# Side-chain swaps in a minibinder against a BolA/IbaG family protein

## The starting interface

The starting design is an 89-residue minibinder that lays two helices against a largely helical face of its target, a BolA/IbaG family iron-sulfur metabolism protein. All structures and effects described here are predicted by modelling, and none has been checked by experiment.

Target: MTADELRQMIVDALPGARVEVSGDGDHFEAVVVSERFEGLPLVQRHQAVYAALGDAFSGALHALSLRTLTPAEAEG

Starting design: SKMTKKERDEKALADLRNDVGDFIRLLAERERKKGVKDKNEVAEEVAKEMEKFAEPVAKELAEKHGIDEKYALKAYKEIVKDKLDEVRQ

On binder helix 1, Phe23, Leu26 and Leu27 gather around target Tyr50. Asp19 hydrogen-bonds to target Gln44, while Arg30 and Lys34 reach the target loop around Gly59. On binder helix 2, Glu49 meets target Tyr50 and Leu61, Phe53 rests on target Leu42 and His46, and Glu60 lies against target Pro41.

## The two ends of the interface

The swap E60D, on helix 2, lowers predicted affinity. Binder Glu60 touches target Pro41 and hydrogen-bonds to the backbone of Leu42, whereas Asp60 holds no lasting contact. Aspartate keeps the charge but is one carbon shorter, so it probably cannot reach that backbone.

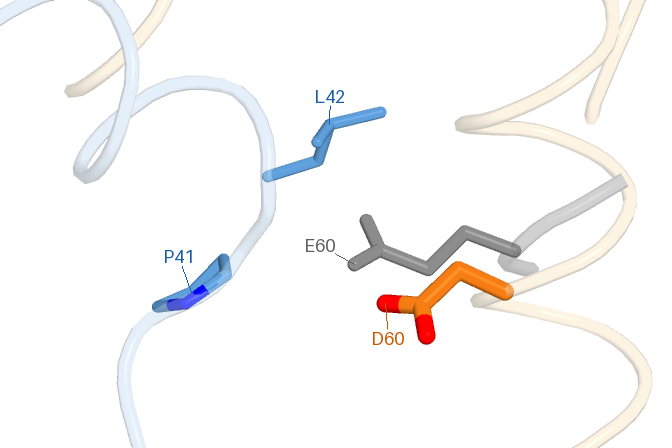
E60D beside target Pro41 and Leu42, with the old side chain in gray, the new one in orange and target residues in blue. These views use one predicted model apiece and draw its polar contacts as dashes; the discussion ignores those that don't recur across predictions.

With V57I, also on helix 2, predicted affinity is far lower. Binder Val57 only grazes target Leu42 and Val43, and the isoleucine variant cannot be placed reliably on the target. There may be no room for an extra methyl group, although such light contacts do not explain so large a loss.

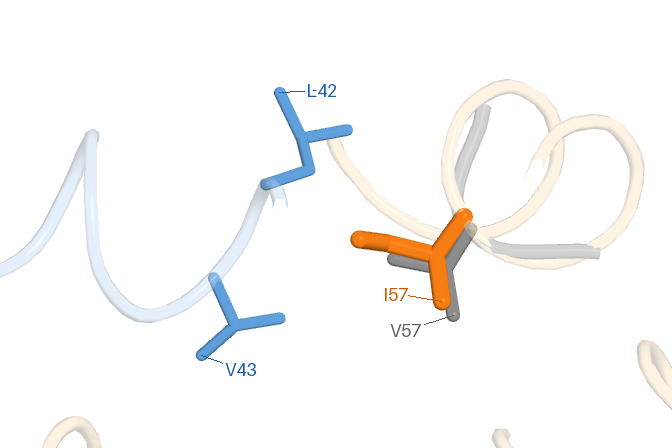
V57I near target Leu42 and Val43, with the variant overlaid on the earlier design's pose.

R30E, on helix 1, makes a poorer predicted binder. Binder Arg30 lies against target Tyr50 and Leu61 and hydrogen-bonds to the backbone of Phe57 and Gly59, while Glu30 has no stable partner on the target. A likely reason is that the shorter, acidic side chain can neither donate those bonds nor cover the nonpolar surface. The starting design remains the best so far.

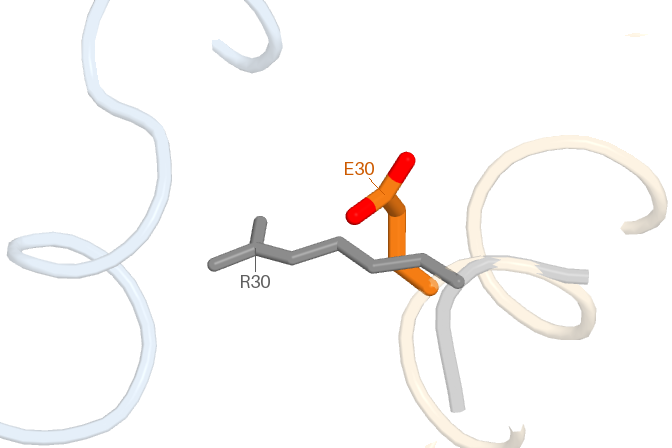
R30E, with the earlier binder overlaid on the new pose and no target residue near enough to draw.

## Helix 2 along target His46, Leu61 and His62

Predicted affinity is higher with E49V. Binder Val49 gives up the glutamate's hydrogen bond to target Tyr50 but stays against Leu61, and binder Lys48 gains contact with target His62. Burying a charge beside a leucine probably costs more than that bond returns. The swap is carried forward.

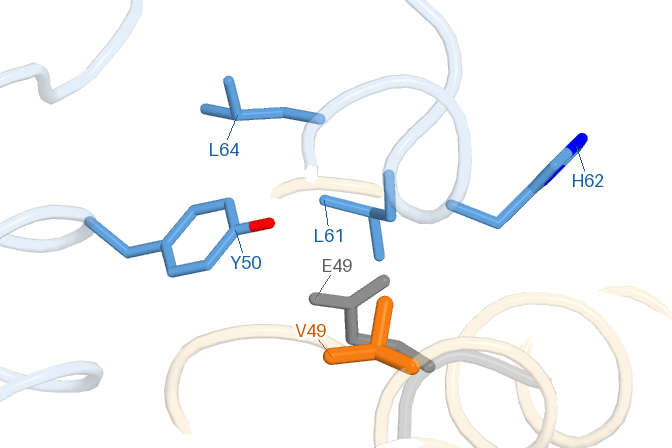
E49V among target Tyr50, Leu61, His62 and Leu64.

Adding F53L gives a far better predicted binder. Both side chains rest on target His46, and the new contacts appear elsewhere: binder Arg30 reaches target Gly54, and binder Glu45 touches target Leu61 and hydrogen-bonds to its backbone. The smaller leucine may let both helices settle more closely. The best design so far now carries E49V and F53L.

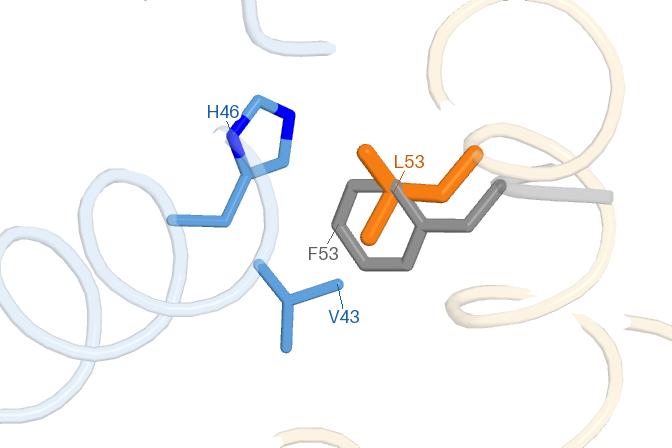
F53L next to target Val43 and His46.

On this background, V49Y leaves predicted affinity about the same. Binder Val49 now touches target Tyr50, Leu61 and His62; tyrosine keeps the Tyr50 and Leu61 contacts and hydrogen-bonds to target His46. Binder Lys34 also meets target Ser58, but binder Glu45 loses its packing against target Leu61 and its backbone bonds to Leu61 and His62. Gains and losses may cancel, and valine stays.

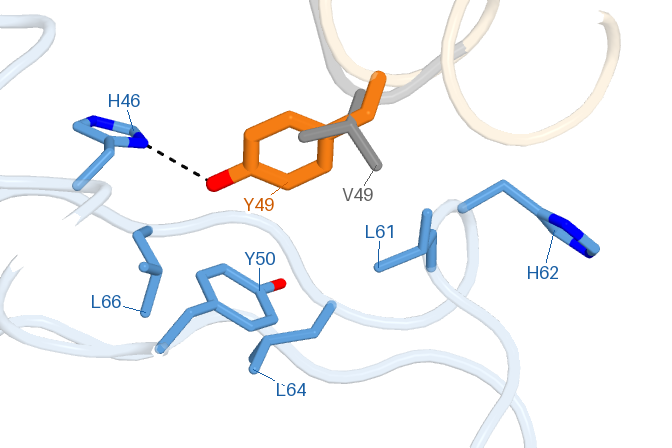
V49Y with target His46, Tyr50, Leu61, His62, Leu64 and Leu66.

The E45Q variant is neither a better nor a poorer predicted binder, and is not kept. Binder Glu45 lies against target Leu61 and His62 and hydrogen-bonds to both, while Gln45 only brushes them. These bonds apparently add little net benefit, perhaps because water competes for them.

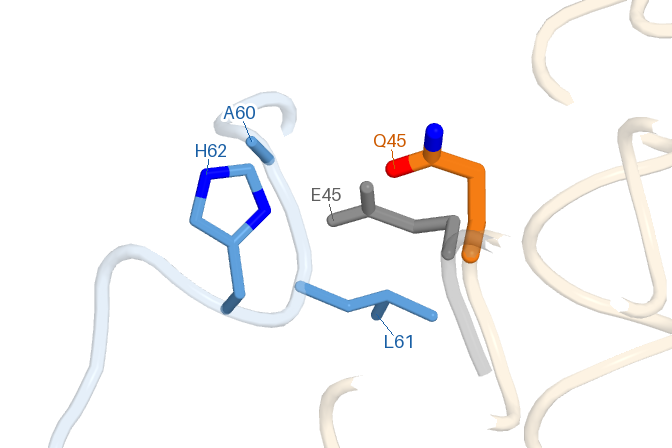
E45Q beside target Ala60, Leu61 and His62.

## Helix 1 across target Val43, Tyr50 and Leu61

F23T yields a far poorer predicted binder. The ring of binder Phe23 spans target Val43, His46, Gln47 and Tyr50. Thr23 reaches only Val43 and Gln47, and the binder sits differently. A small polar side chain seems unable to replace the broad nonpolar face that the ring presents to the target helix.

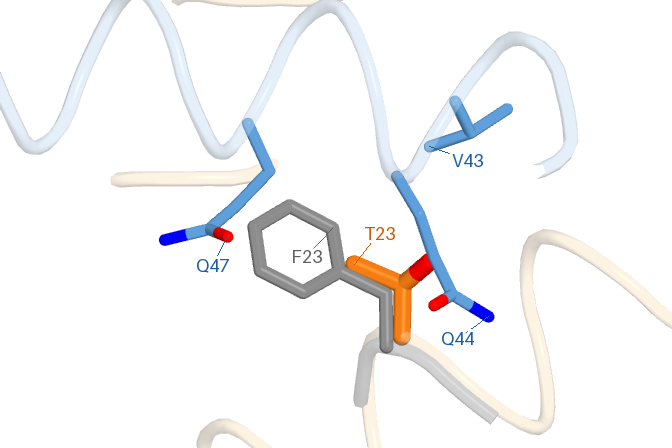
F23T with target Val43, Gln44 and Gln47, the earlier binder overlaid on the new pose.

With V20I, predicted affinity is essentially unchanged. Either residue at binder position 20 only skims target Val43, so the added methyl group appears to find nothing more to cover. Valine is retained.

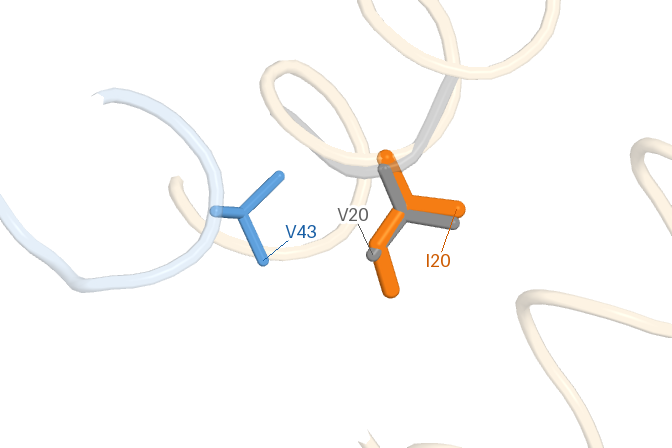
V20I near target Val43.

Together, D22Q and L27I lower predicted affinity sharply. Binder position 22 trades a faint contact with target Gln47 for an equally faint one with Gln44. Binder Leu27 lies against target Tyr50 and Leu61, whereas Ile27 makes no consistent contact, and the binder docks differently. Isoleucine branches closer to the backbone and may fit this spot badly, but neither swap is tested alone.

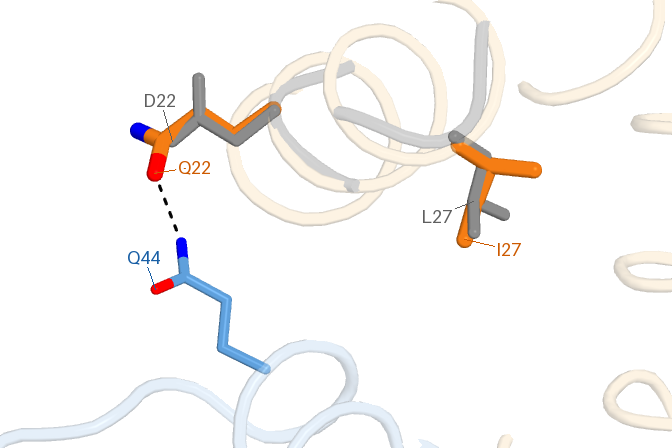
L27I and D22Q with target Gln44, the earlier binder overlaid on the new pose.

E31L makes little difference to predicted affinity and is left behind. Binder Leu31 touches target Leu61 just as the glutamate does, while binder Glu45 loses its contact with that leucine and its backbone bonds to target Leu61 and His62. A more hydrophobic residue here brings no evident net gain.

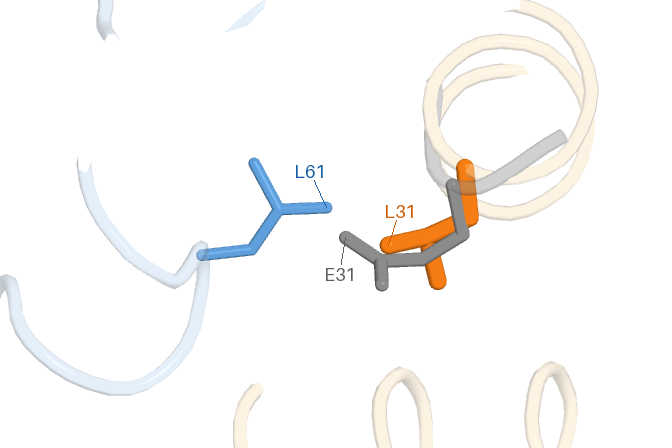
E31L beside target Leu61.

For F23Y, predicted affinity is far lower. Binder Tyr23 keeps target Val43 and Gln47 and adds a hydrogen bond to Gln47, but it loses His46 and Tyr50 as the binder takes up another orientation. The hydroxyl is probably hard to accommodate where phenylalanine sits. Along with F23T, this suggests a site suited to a large, wholly nonpolar side chain.

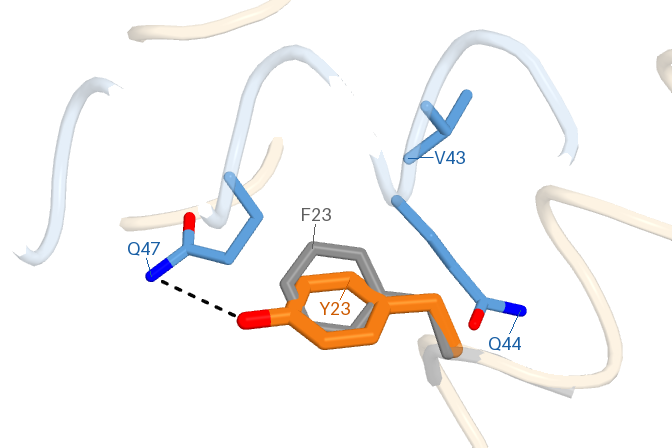
F23Y with target Val43, Gln44 and Gln47, the earlier binder overlaid on the new pose.

D19Q gives a predicted binder on a par with the best design so far. Binder Gln19 lacks the aspartate's hydrogen bond to target Gln44, yet still touches Val43 and Gln44 and extends to Pro41. Elsewhere, binder Val49 loses contact with target His62. The hydrogen bond looks replaceable, though the swap is not adopted.

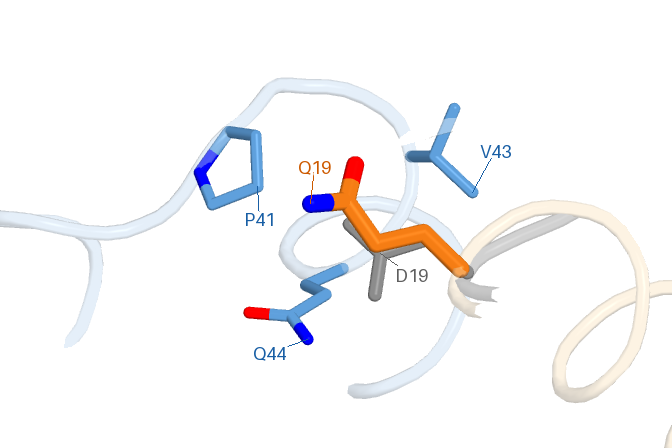
D19Q alongside target Pro41, Val43 and Gln44.

## The edge at target Pro41 and Leu42

The E60Y variant is a far poorer predicted binder. Binder Glu60 rests on target Pro41 and Leu42 and bonds to the Leu42 backbone, while Tyr60 finds no stable contact. The binder shifts, and its Leu26 comes away from target Tyr50. Backbone amides at the start of a helix are good partners for a carboxylate, so this result and E60D suggest that both the acidic group and its reach matter.

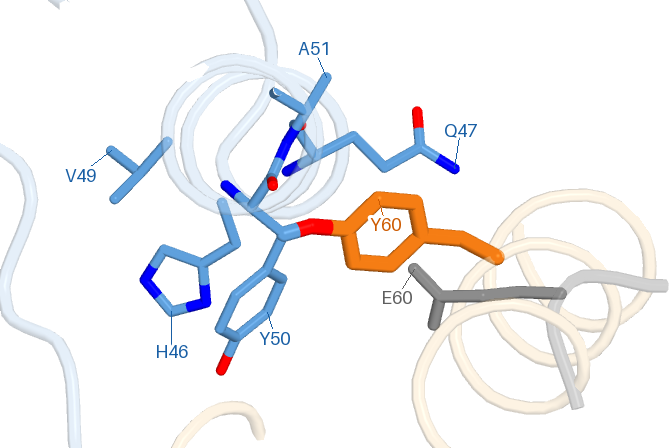
E60Y with target His46, Gln47, Val49, Tyr50 and Ala51, the earlier binder overlaid on the new pose.

When V49Q accompanies E60Y, predicted affinity is again far lower than for the best design so far. Binder Gln49 only grazes target Tyr50 and Leu61, where valine sits snugly, and binder Glu45 loses its Leu61 packing and its bonds to the target backbone. Here binder Tyr60 does touch target Pro41 and Leu42, but without the hydrogen bond. Since E60Y alone causes a large loss, the share due to V49Q is unknown.

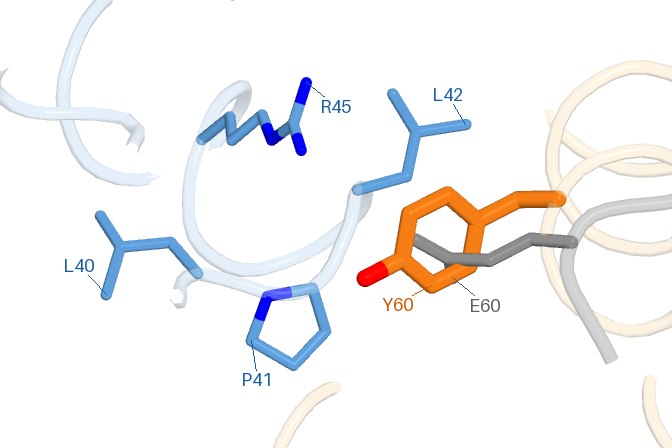
E60Y next to target Leu40, Pro41, Leu42 and Arg45.

## The patch around target Tyr50 and Gly54

Pairing K2N with R30M raises predicted affinity, and both swaps are kept. Binder position 2 lies in a loop and has no lasting target contact before or after. Going into this variant, binder Arg30 touches target Gly54 and hydrogen-bonds to the backbone of Tyr50 and Gly54; Met30 instead nestles against Tyr50, Gly54 and Leu61. Binder Leu26 gains target Gln47, and binder Glu31 loses target Leu61.

Methionine's flexible, nonpolar chain may repay the lost bonds by covering this patch, as glutamate presumably cannot. R30M is thus the likelier contributor, but no variant isolates it.

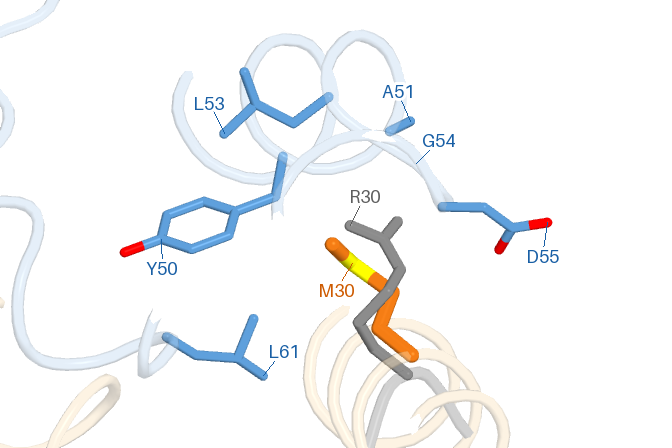
R30M among target Tyr50, Ala51, Leu53, Gly54, Asp55 and Leu61.

## The whole interface

The best design overall carries K2N, R30M, E49V and F53L. It is a far better predicted binder than the start, and its interface is modelled with confidence. Binder Lys33 forms a salt bridge with target Asp55, and binder Lys52 hydrogen-bonds to target Ser65 and the backbone of His62 and Leu64. Binder Lys64 sits near target Arg45, a possible source of repulsion.

Final design: SNMTKKERDEKALADLRNDVGDFIRLLAEMERKKGVKDKNEVAEEVAKVMEKLAEPVAKELAEKHGIDEKYALKAYKEIVKDKLDEVRQ

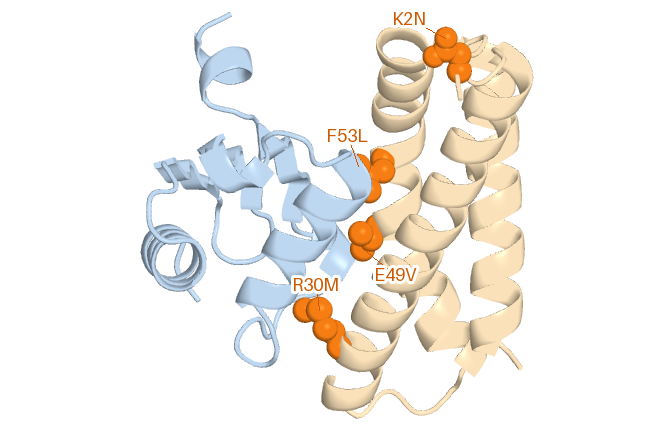
The final complex, with the target in pale blue, the binder in pale orange and side chains that differ from the start as orange spheres.

The predictions favor a nonpolar center over target Val43, His46, Tyr50 and Leu61. On the binder, that means phenylalanine at 23, leucine at 26 and probably 27, valine or tyrosine at 49, and leucine rather than phenylalanine at 53. Position 30 appears to suit a long, non-acidic chain such as methionine. At the edge, they favor glutamate at 60 to reach the target's Leu42 backbone, while binder positions 19, 20, 31 and 45 tolerate the swaps tried.

They argue against threonine or tyrosine at binder position 23, glutamate at 30 or 49, isoleucine in place of valine at 57, and aspartate or tyrosine at 60.